The starting design was a 125-residue nanobody set against a DUF6922 domain-containing protein from Bacteroidota, which it held mostly through CDR3.

Target sequence: MIQSNKPAFNPRIFWDVDYDQLDVDTKTEFVIVRVFERGDTPDIRKCRKYFGDQKITDTLLNTKHLSKREHLE

Starting nanobody: DVQLVESGGGLVNPGGSLRLSCAASGRTSSTIYMGWFRQAPGKEREFVVAISRNGRTVDAVSLEGRFTISRDNAKNTVYLQINSLRPEDTAVYYCASLFGVGRGRRITDAGVIYWGQGTLVTVSS

The predicted pose of the binder on its target:
């Protein structure tokens, strides 16, 4: 049984992967960036609770790539 | 750490204009957007406008173009020009840094990384 503390984000924001099989602790940058780009307020709050604000801030400040260019900001 | 310092608030007459400034200091990143939120008495803090790394602006639709954001990269500063001020524009205006503006998603205060301390704009009635 998978440990229940993994965040339950809206599955819509992970359209390109099987989130149930995604390891959020090894794919931390991918998860944080996706949630802050595409998530709603509940997703962002869950993300902050799981990772902590320091980890999120460090991740977002150090990220050098944005989402695909096919969608304008 | 990043610090955001707002200035330019004050008392103005209806129909007047104000220019707010937000100077950022400390570590910055080209992937971080700068924007403004405001909080009127008794209301929730709401998004006003933001400017992207490329200089593209996004504003709240109900503001009818009265709010213009610009940036000076050499000074690491953004400016908010507020025109045709109305009494309902009375609020504390907060500078904010935020990451990413996804298509079709509302910009909310949950996604803000750093806040300024706020500057009060009062439009007399």
């Amino acid at each position: 049984m998978i440990q229940s503390n993994k965040p339950a984000f809206n599955p819509r924001i992970f359209w390109d992967v099987d989130y149930d099989q995604l390891d959020v602790d090894t794919k931390t940058e991918f998860v944080i960036v996706r949630v802050f780009e595409r998530g709603d307020t509940p997703d962002i709050r869950k993300c902050r609770k799981y990772f902590g604000d320091q980890k999120i801030t460090d991740t977002l400040l150090n990220t050098k790539h944005l989402s695909k260019r096919e969608h304008l900001e | 750490d990043v610090q955001l310092v707002e200035s330019g608030g004050g008392l103005v007459n209806p129909g007047g204009s104000l220019r707010l400034s937000c100077a950022a200091s400390g570590r910055t990143s080209s992937t971080i957007y700068m924007g403004w939120f405001r909080q009127a008495p008794g209301k929730e803090r709401e998004f006003v406008v933001a400017i992207s790394r490329n200089g593209r602006t996004v504003d709240a639709v109900s503001l009818e173009g009265r709010f213009t954001i610009s940036r000076d990269n050499a000074k690491n500063t953004v400016y908010l020009q507020i025109n045709s001020l109305r009494p309902e524009d009375t609020a504390v205006y907060y500078c904010a840094s935020l990451f990413g503006v996804g298509r079709g998603r509302r910009i909310t205060d949950a996604g803000v990384i750093y806040w300024g301390q706020g500057t009060l704009v009062t439009v007399s009635s």

Residues are numbered sequentially along each chain, not by an antibody scheme. In CDR3, Phe99 lay against target Val33, Phe36 and Leu60, while Ala110, Ile113 and Tyr114 met target Ile44, Leu60 and Thr57, respectively. Thr108 hydrogen-bonded to target Thr41, and the backbone at Ala110 and Val112 to target Arg48. CDR1 rested on target Leu61 and Leu66, and CDR2 on target Leu72. All structures and binding changes here were computed, and none was measured.

Swapping Phe99 to Ser gave a far poorer predicted binder. The ring had covered target Val33, Phe36 and Leu60, and without it no reliable pose emerged. A small hydroxyl side chain was probably unable to fill this hydrophobic patch.

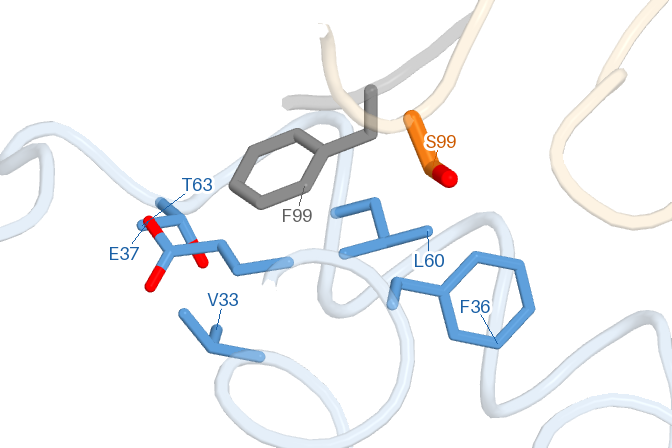
Phe99 to Ser, laid onto the earlier pose near target Val33, Phe36 and Leu60, with the old side chain gray, the new one orange and target residues blue. Dashes in these pictures mark polar contacts in a single prediction; the text goes by what most predictions agree on, which may be fewer bonds.

Gly102 to Pro left predicted affinity about the same. Glycine had grazed target Glu37, and proline grazed target Phe36 in a shifted pose. Neither contributed much contact, and the starting design remained the parent sequence.

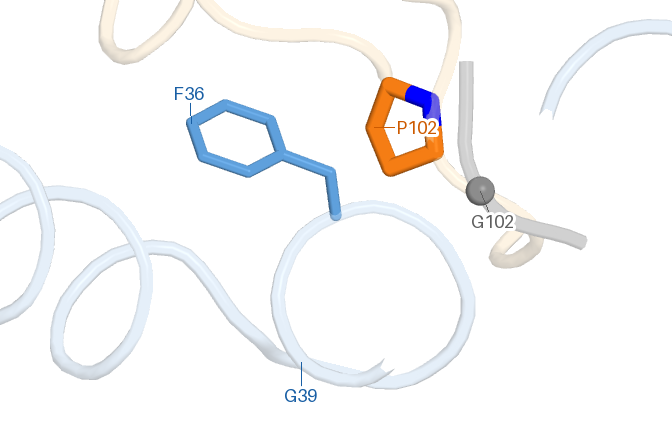
Gly102 to Pro near target Phe36 and Gly39, with the old binder laid onto the new pose.

Gly111 to Leu was predicted to boost binding greatly. Where glycine had only skimmed target Phe36, Ile44 and Arg48, leucine packed against the first two, plausibly filling a hydrophobic gap. Gly102 also gained a backbone-to-backbone hydrogen bond with target Phe36, although Thr108 lost its bond to target Thr41 and Ala110 left target Ile44. This variant became the parent sequence.

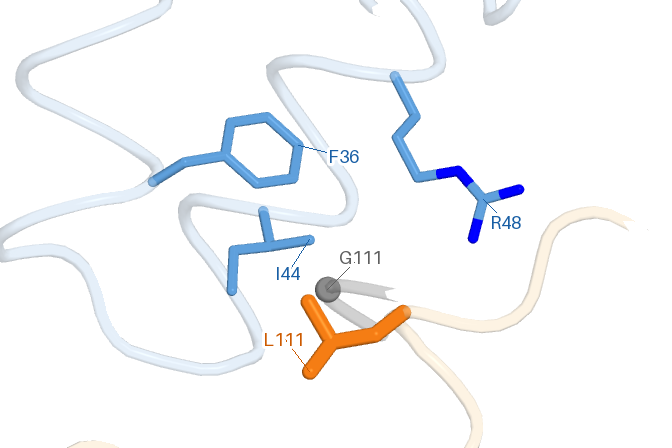
Gly111 to Leu, with target Phe36, Ile44 and Arg48.

A variant combining Val58 to Pro and Leu111 to Glu scored below the parent sequence. Position 58 had no lasting target contact either way. Glu111 gave up leucine's packing and merely brushed target Ile44 and Arg48, while Gly102 lost its backbone bond. A charge on a hydrophobic patch was the likelier cause, though the swaps were not separated.

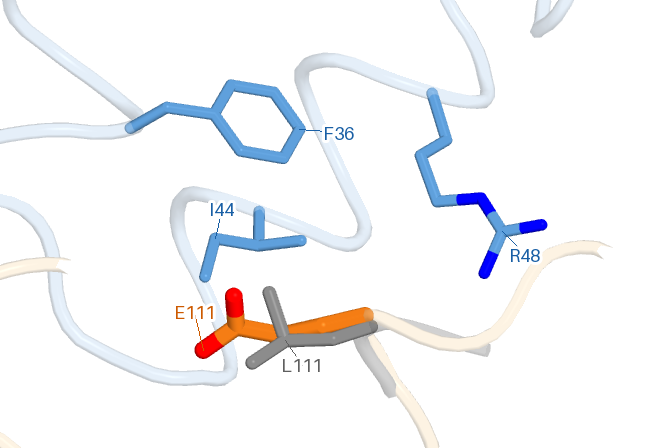
Leu111 to Glu, with target Phe36, Ile44 and Arg48.

With Ser30 changed to Tyr, predicted binding was essentially unchanged. Serine had hardly reached target Thr57 and Leu61, whereas tyrosine packed on both and hydrogen-bonded to target Asp58. The added CDR1 contacts brought no evident benefit, and the swap was not kept.

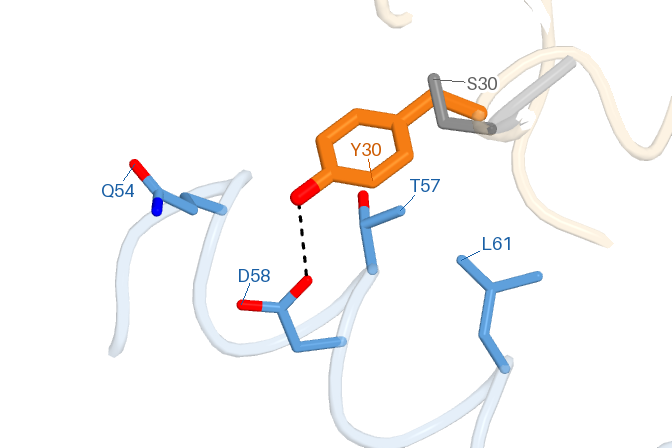
Ser30 to Tyr, with target Thr57, Asp58 and Leu61.

Predicted affinity fell sharply when Gly102 was swapped to Asp. Aspartate lay against target Arg69, and the backbone bond to target Phe36 was gone. Nearby, binder Arg105 lost its salt bridge with target Asp40 and traded a bond to the backbone of target Arg38 for bonds to Phe36 and Gly39. The new side chain may have disturbed how the loop was seated.

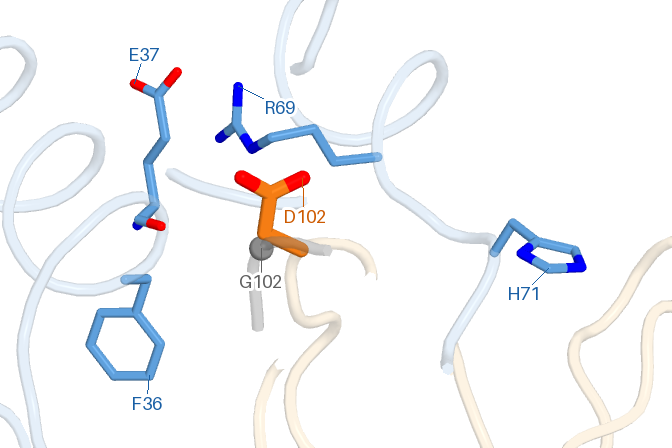
Gly102 to Asp, with target Phe36, Glu37, Arg69 and His71.

Ala110 to Asn was expected to hurt binding badly. Alanine had packed on target Arg45; asparagine instead packed on and hydrogen-bonded to target Thr41, keeping the backbone bond to target Arg48. Two salt bridges disappeared, from binder Asp109 to target Arg45 and from binder Arg105 to target Asp40. The larger, polar residue seemed to gain its bond at its neighbours' expense.

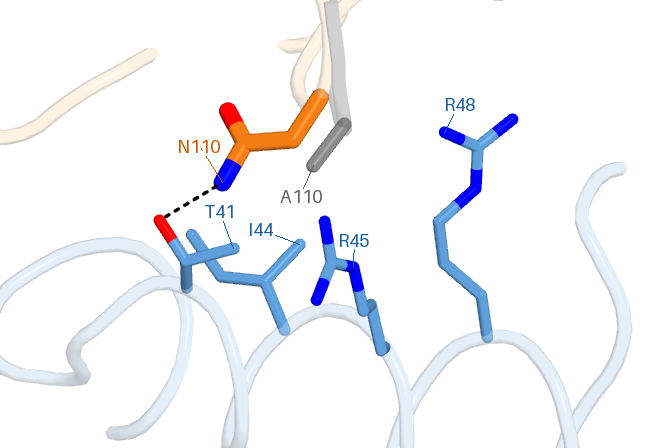
Ala110 to Asn, with target Thr41, Ile44, Arg45 and Arg48.

Together, Ser29 to Phe and Arg105 to Gly made a much poorer predicted binder. Position 29 lost only a faint touch on target Leu61. Arg105 had packed on target Arg38, bonded to its backbone and paired with target Asp40, and glycine did none of this. Gly102's backbone bond went too. Removing the arginine probably mattered more, although it was not tested alone.

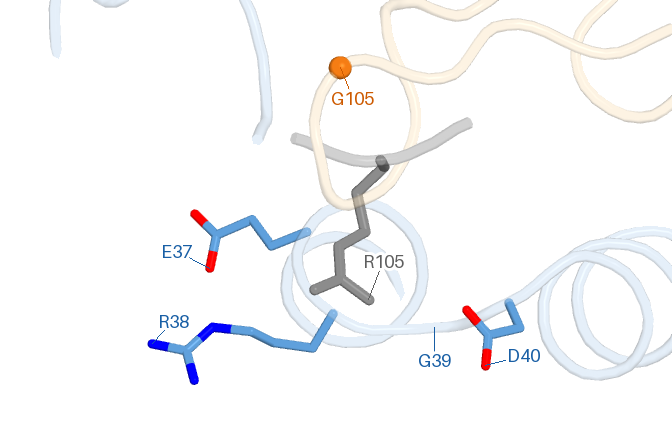
Arg105 to Gly, with target Arg38, Gly39 and Asp40.

The variant with Ser30 to Thr and Asn54 to His scored about level with the parent sequence. Threonine settled against target Thr57 and Leu61 more fully than serine had, while histidine lost asparagine's contact with target Glu70. The changes may have cancelled or both been minor, and neither was kept.

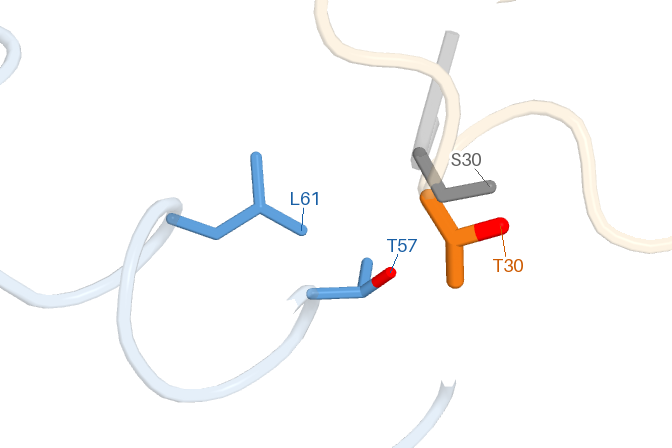
Ser30 to Thr, with target Thr57 and Leu61.

Ile32 to Phe, paired with Arg56 to Leu, was expected neither to help nor to hurt. The ring extended isoleucine's contact with target Leu61 to Thr57 and Leu60. Leu56 grazed target Glu70 and His71, where arginine had held no stable contact, and Thr108 regained its bond to target Thr41. Again, more CDR1 packing came without a predicted gain, so the parent sequence stood.

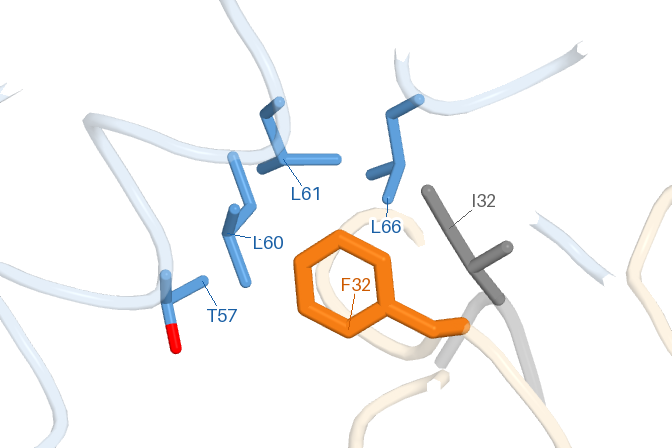
Ile32 to Phe, with target Thr57, Leu60, Leu61 and Leu66.

Swapping Ile51 to Leu and Gly100 to Arg made little difference to predicted affinity. Position 51 stayed clear of the target. Gly100 had lightly touched target Phe36 and Leu72; in a shifted pose, arginine reached target Leu66 and bonded to the backbone of target Thr63. The long side chain was apparently tolerated, but the pair was left behind.

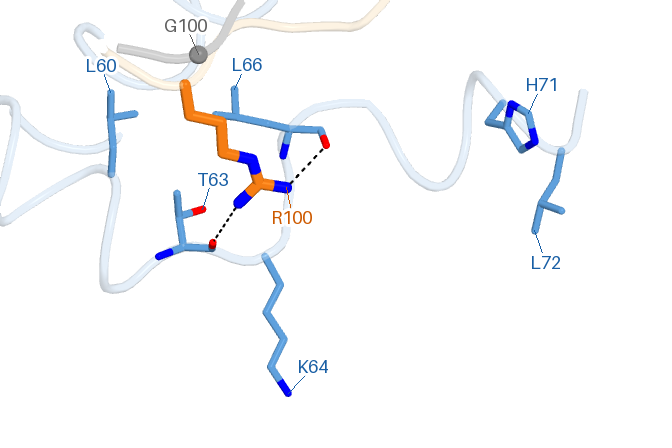
Gly100 to Arg, with target Leu60, Thr63, Leu66 and Leu72.

Val101 to Leu with Arg103 to Gly also scored close to the parent sequence and was not kept. Position 101 lost its slight contacts, position 103 its salt bridge with target Glu73, and Gly102 its backbone bond. As the pose moved, binder Ile32 found target Leu66, Tyr33 took its place on target Leu61, and Thr108 bonded to target Thr41, which may have compensated.

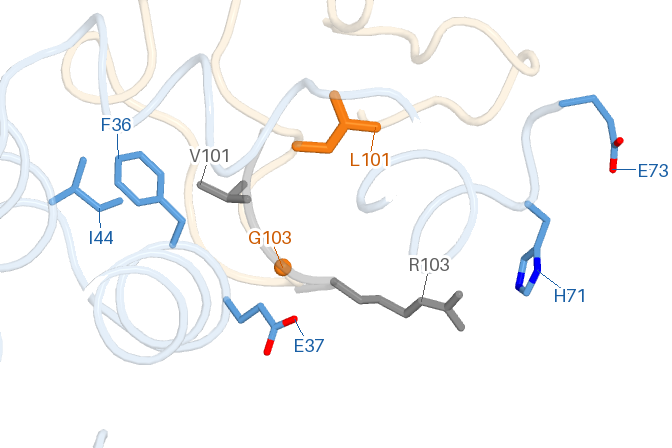
Val101 to Leu and Arg103 to Gly, with target Phe36, Glu37, Ile44, His71 and Glu73.

Tyr33 to Lys and Phe99 to Trp together gave a better predicted binder. Tryptophan kept phenylalanine's packing on target Phe36, Arg48, Asp53 and Ile56, added Leu60 and hydrogen-bonded to Thr57, as suits a larger ring bearing an NH. Tyr33 had contacted target His71 and Leu72; lysine moved to the target's acidic last residue, Glu73, packing on it and bonding to its backbone. Either swap could have been responsible, and both entered the parent sequence.

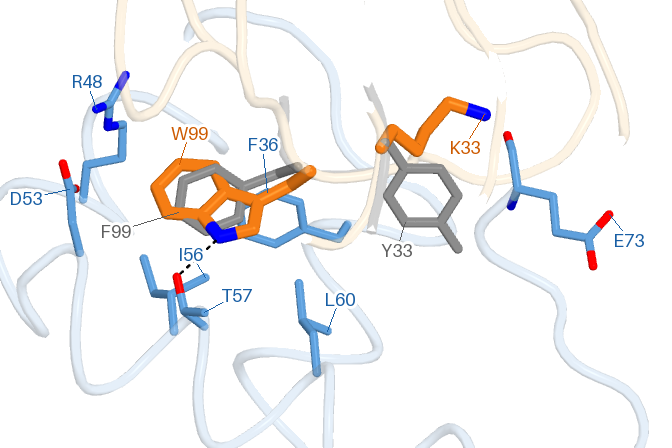
Phe99 to Trp and Tyr33 to Lys, with target Phe36, Arg48, Asp53, Ile56, Thr57, Leu60 and Glu73.

Predicted affinity increased with Gly100 to Pro and Leu111 to Val. Proline replaced glycine's glancing contacts with packing on target Leu60, Leu61, Leu72 and Glu73, and may also have stiffened the loop. Valine retained leucine's hold on target Phe36 and Ile44. Binder Ser52 and Arg103 both gained contact with target Glu73, the arginine through a salt bridge. The contacts pointed to proline without isolating it, and both swaps were carried forward.

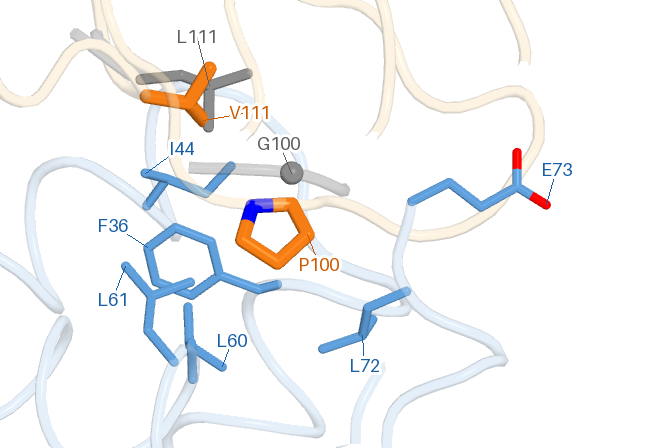
Gly100 to Pro and Leu111 to Val, with target Phe36, Ile44, Leu60, Leu61, Leu72 and Glu73.

Trp99 to Met plus Arg103 to Leu was predicted to diminish binding severely. Methionine kept much of tryptophan's packing but lost target Leu60 and the bond to target Thr57. Leucine lay on target Glu70, giving up the salt bridge with Glu73. The pose shifted, and binder Lys33 and Pro100 lost contacts with the target's tail. Since an earlier variant had tolerated losing Arg103, the missing ring was the stronger suspect, though the parent sequence had since changed.

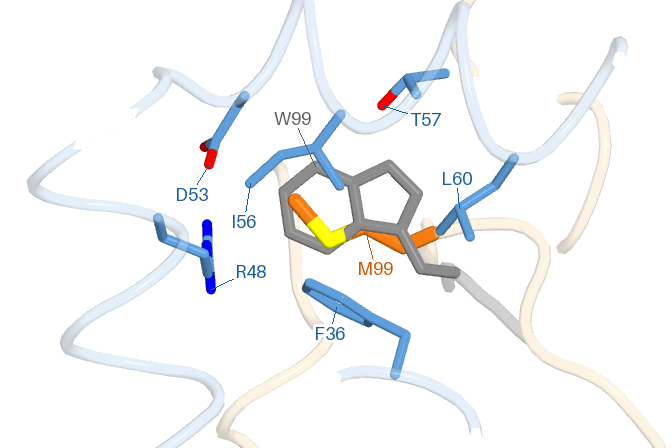
Trp99 to Met, with target Phe36, Arg48, Asp53, Ile56, Thr57 and Leu60.

A variant carrying Trp99 to Glu and Val101 to Lys scored far below the parent sequence. It had no dependable pose, so its contacts could not be read. Tryptophan had filled a largely hydrophobic site, and Val101 had shared a backbone bond with target Glu73. Glutamate probably suited that site poorly, particularly beside target Asp53, but lysine may have contributed.

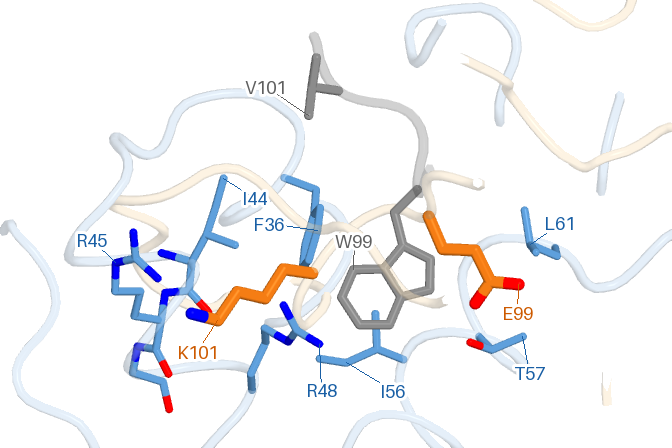
Trp99 to Glu and Val101 to Lys, laid onto the earlier pose, with target Phe36, Ile44, Arg48, Ile56 and Thr57.

Gly102 to Leu produced a large decrease in predicted affinity. Leucine packed on target His71 in place of glycine's backbone bond to target Phe36. Binder Arg105 and Thr108 lost their bonds to target Arg38 and Thr41. As with aspartate, a projecting side chain seemed to unseat the loop; proline had been tolerated only in the starting design, which lacked that backbone bond.

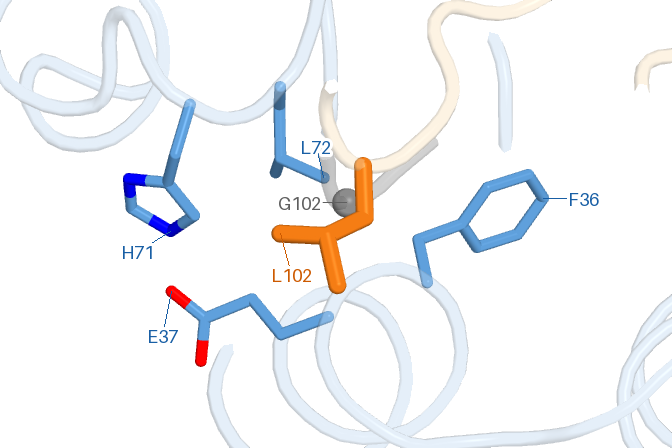
Gly102 to Leu, with target Phe36, Glu37, His71 and Leu72.

The best design overall carried Tyr33 to Lys, Phe99 to Trp, Gly100 to Pro and Gly111 to Val. It was a far better predicted binder than the start, with a confidently modelled interface.

Final nanobody: DVQLVESGGGLVNPGGSLRLSCAASGRTSSTIKMGWFRQAPGKEREFVVAISRNGRTVDAVSLEGRFTISRDNAKNTVYLQINSLRPEDTAVYYCASLWPVGRGRRITDAVVIYWGQGTLVTVSS

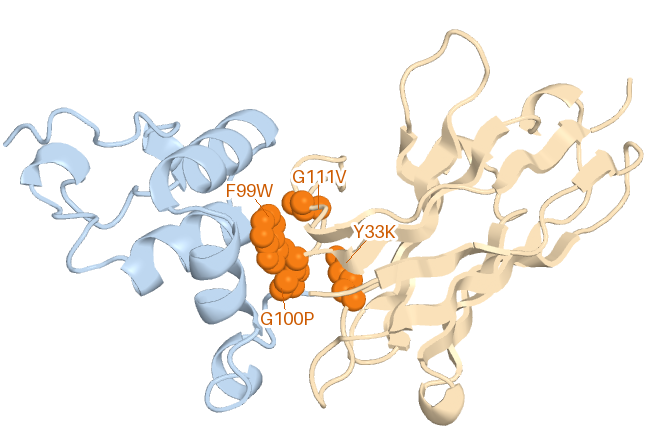
The whole final complex, with the target pale blue, the binder pale orange and side chains that differ from the start as orange spheres.

For this target, the predictions favored a CDR3 that covered the hydrophobic surface around target Phe36: an aromatic residue at binder position 99, with tryptophan in the best design, and leucine or valine at 111. Pro100 against the target's leucines and Lys33 at target Glu73 belonged to favorable pairs, though neither was tested alone. The predictions also favored keeping Gly102 and Ala110 small and preserving the polar contacts around them: binder Arg105 with target Arg38 and Asp40, binder Asp109 with target Arg45, and the loop's backbone with target Arg48. They argued against non-aromatic residues at 99, an acid at 111, aspartate or leucine at 102 and asparagine at 110, while extra bulk at CDR1 positions 30 and 32 offered no predicted advantage.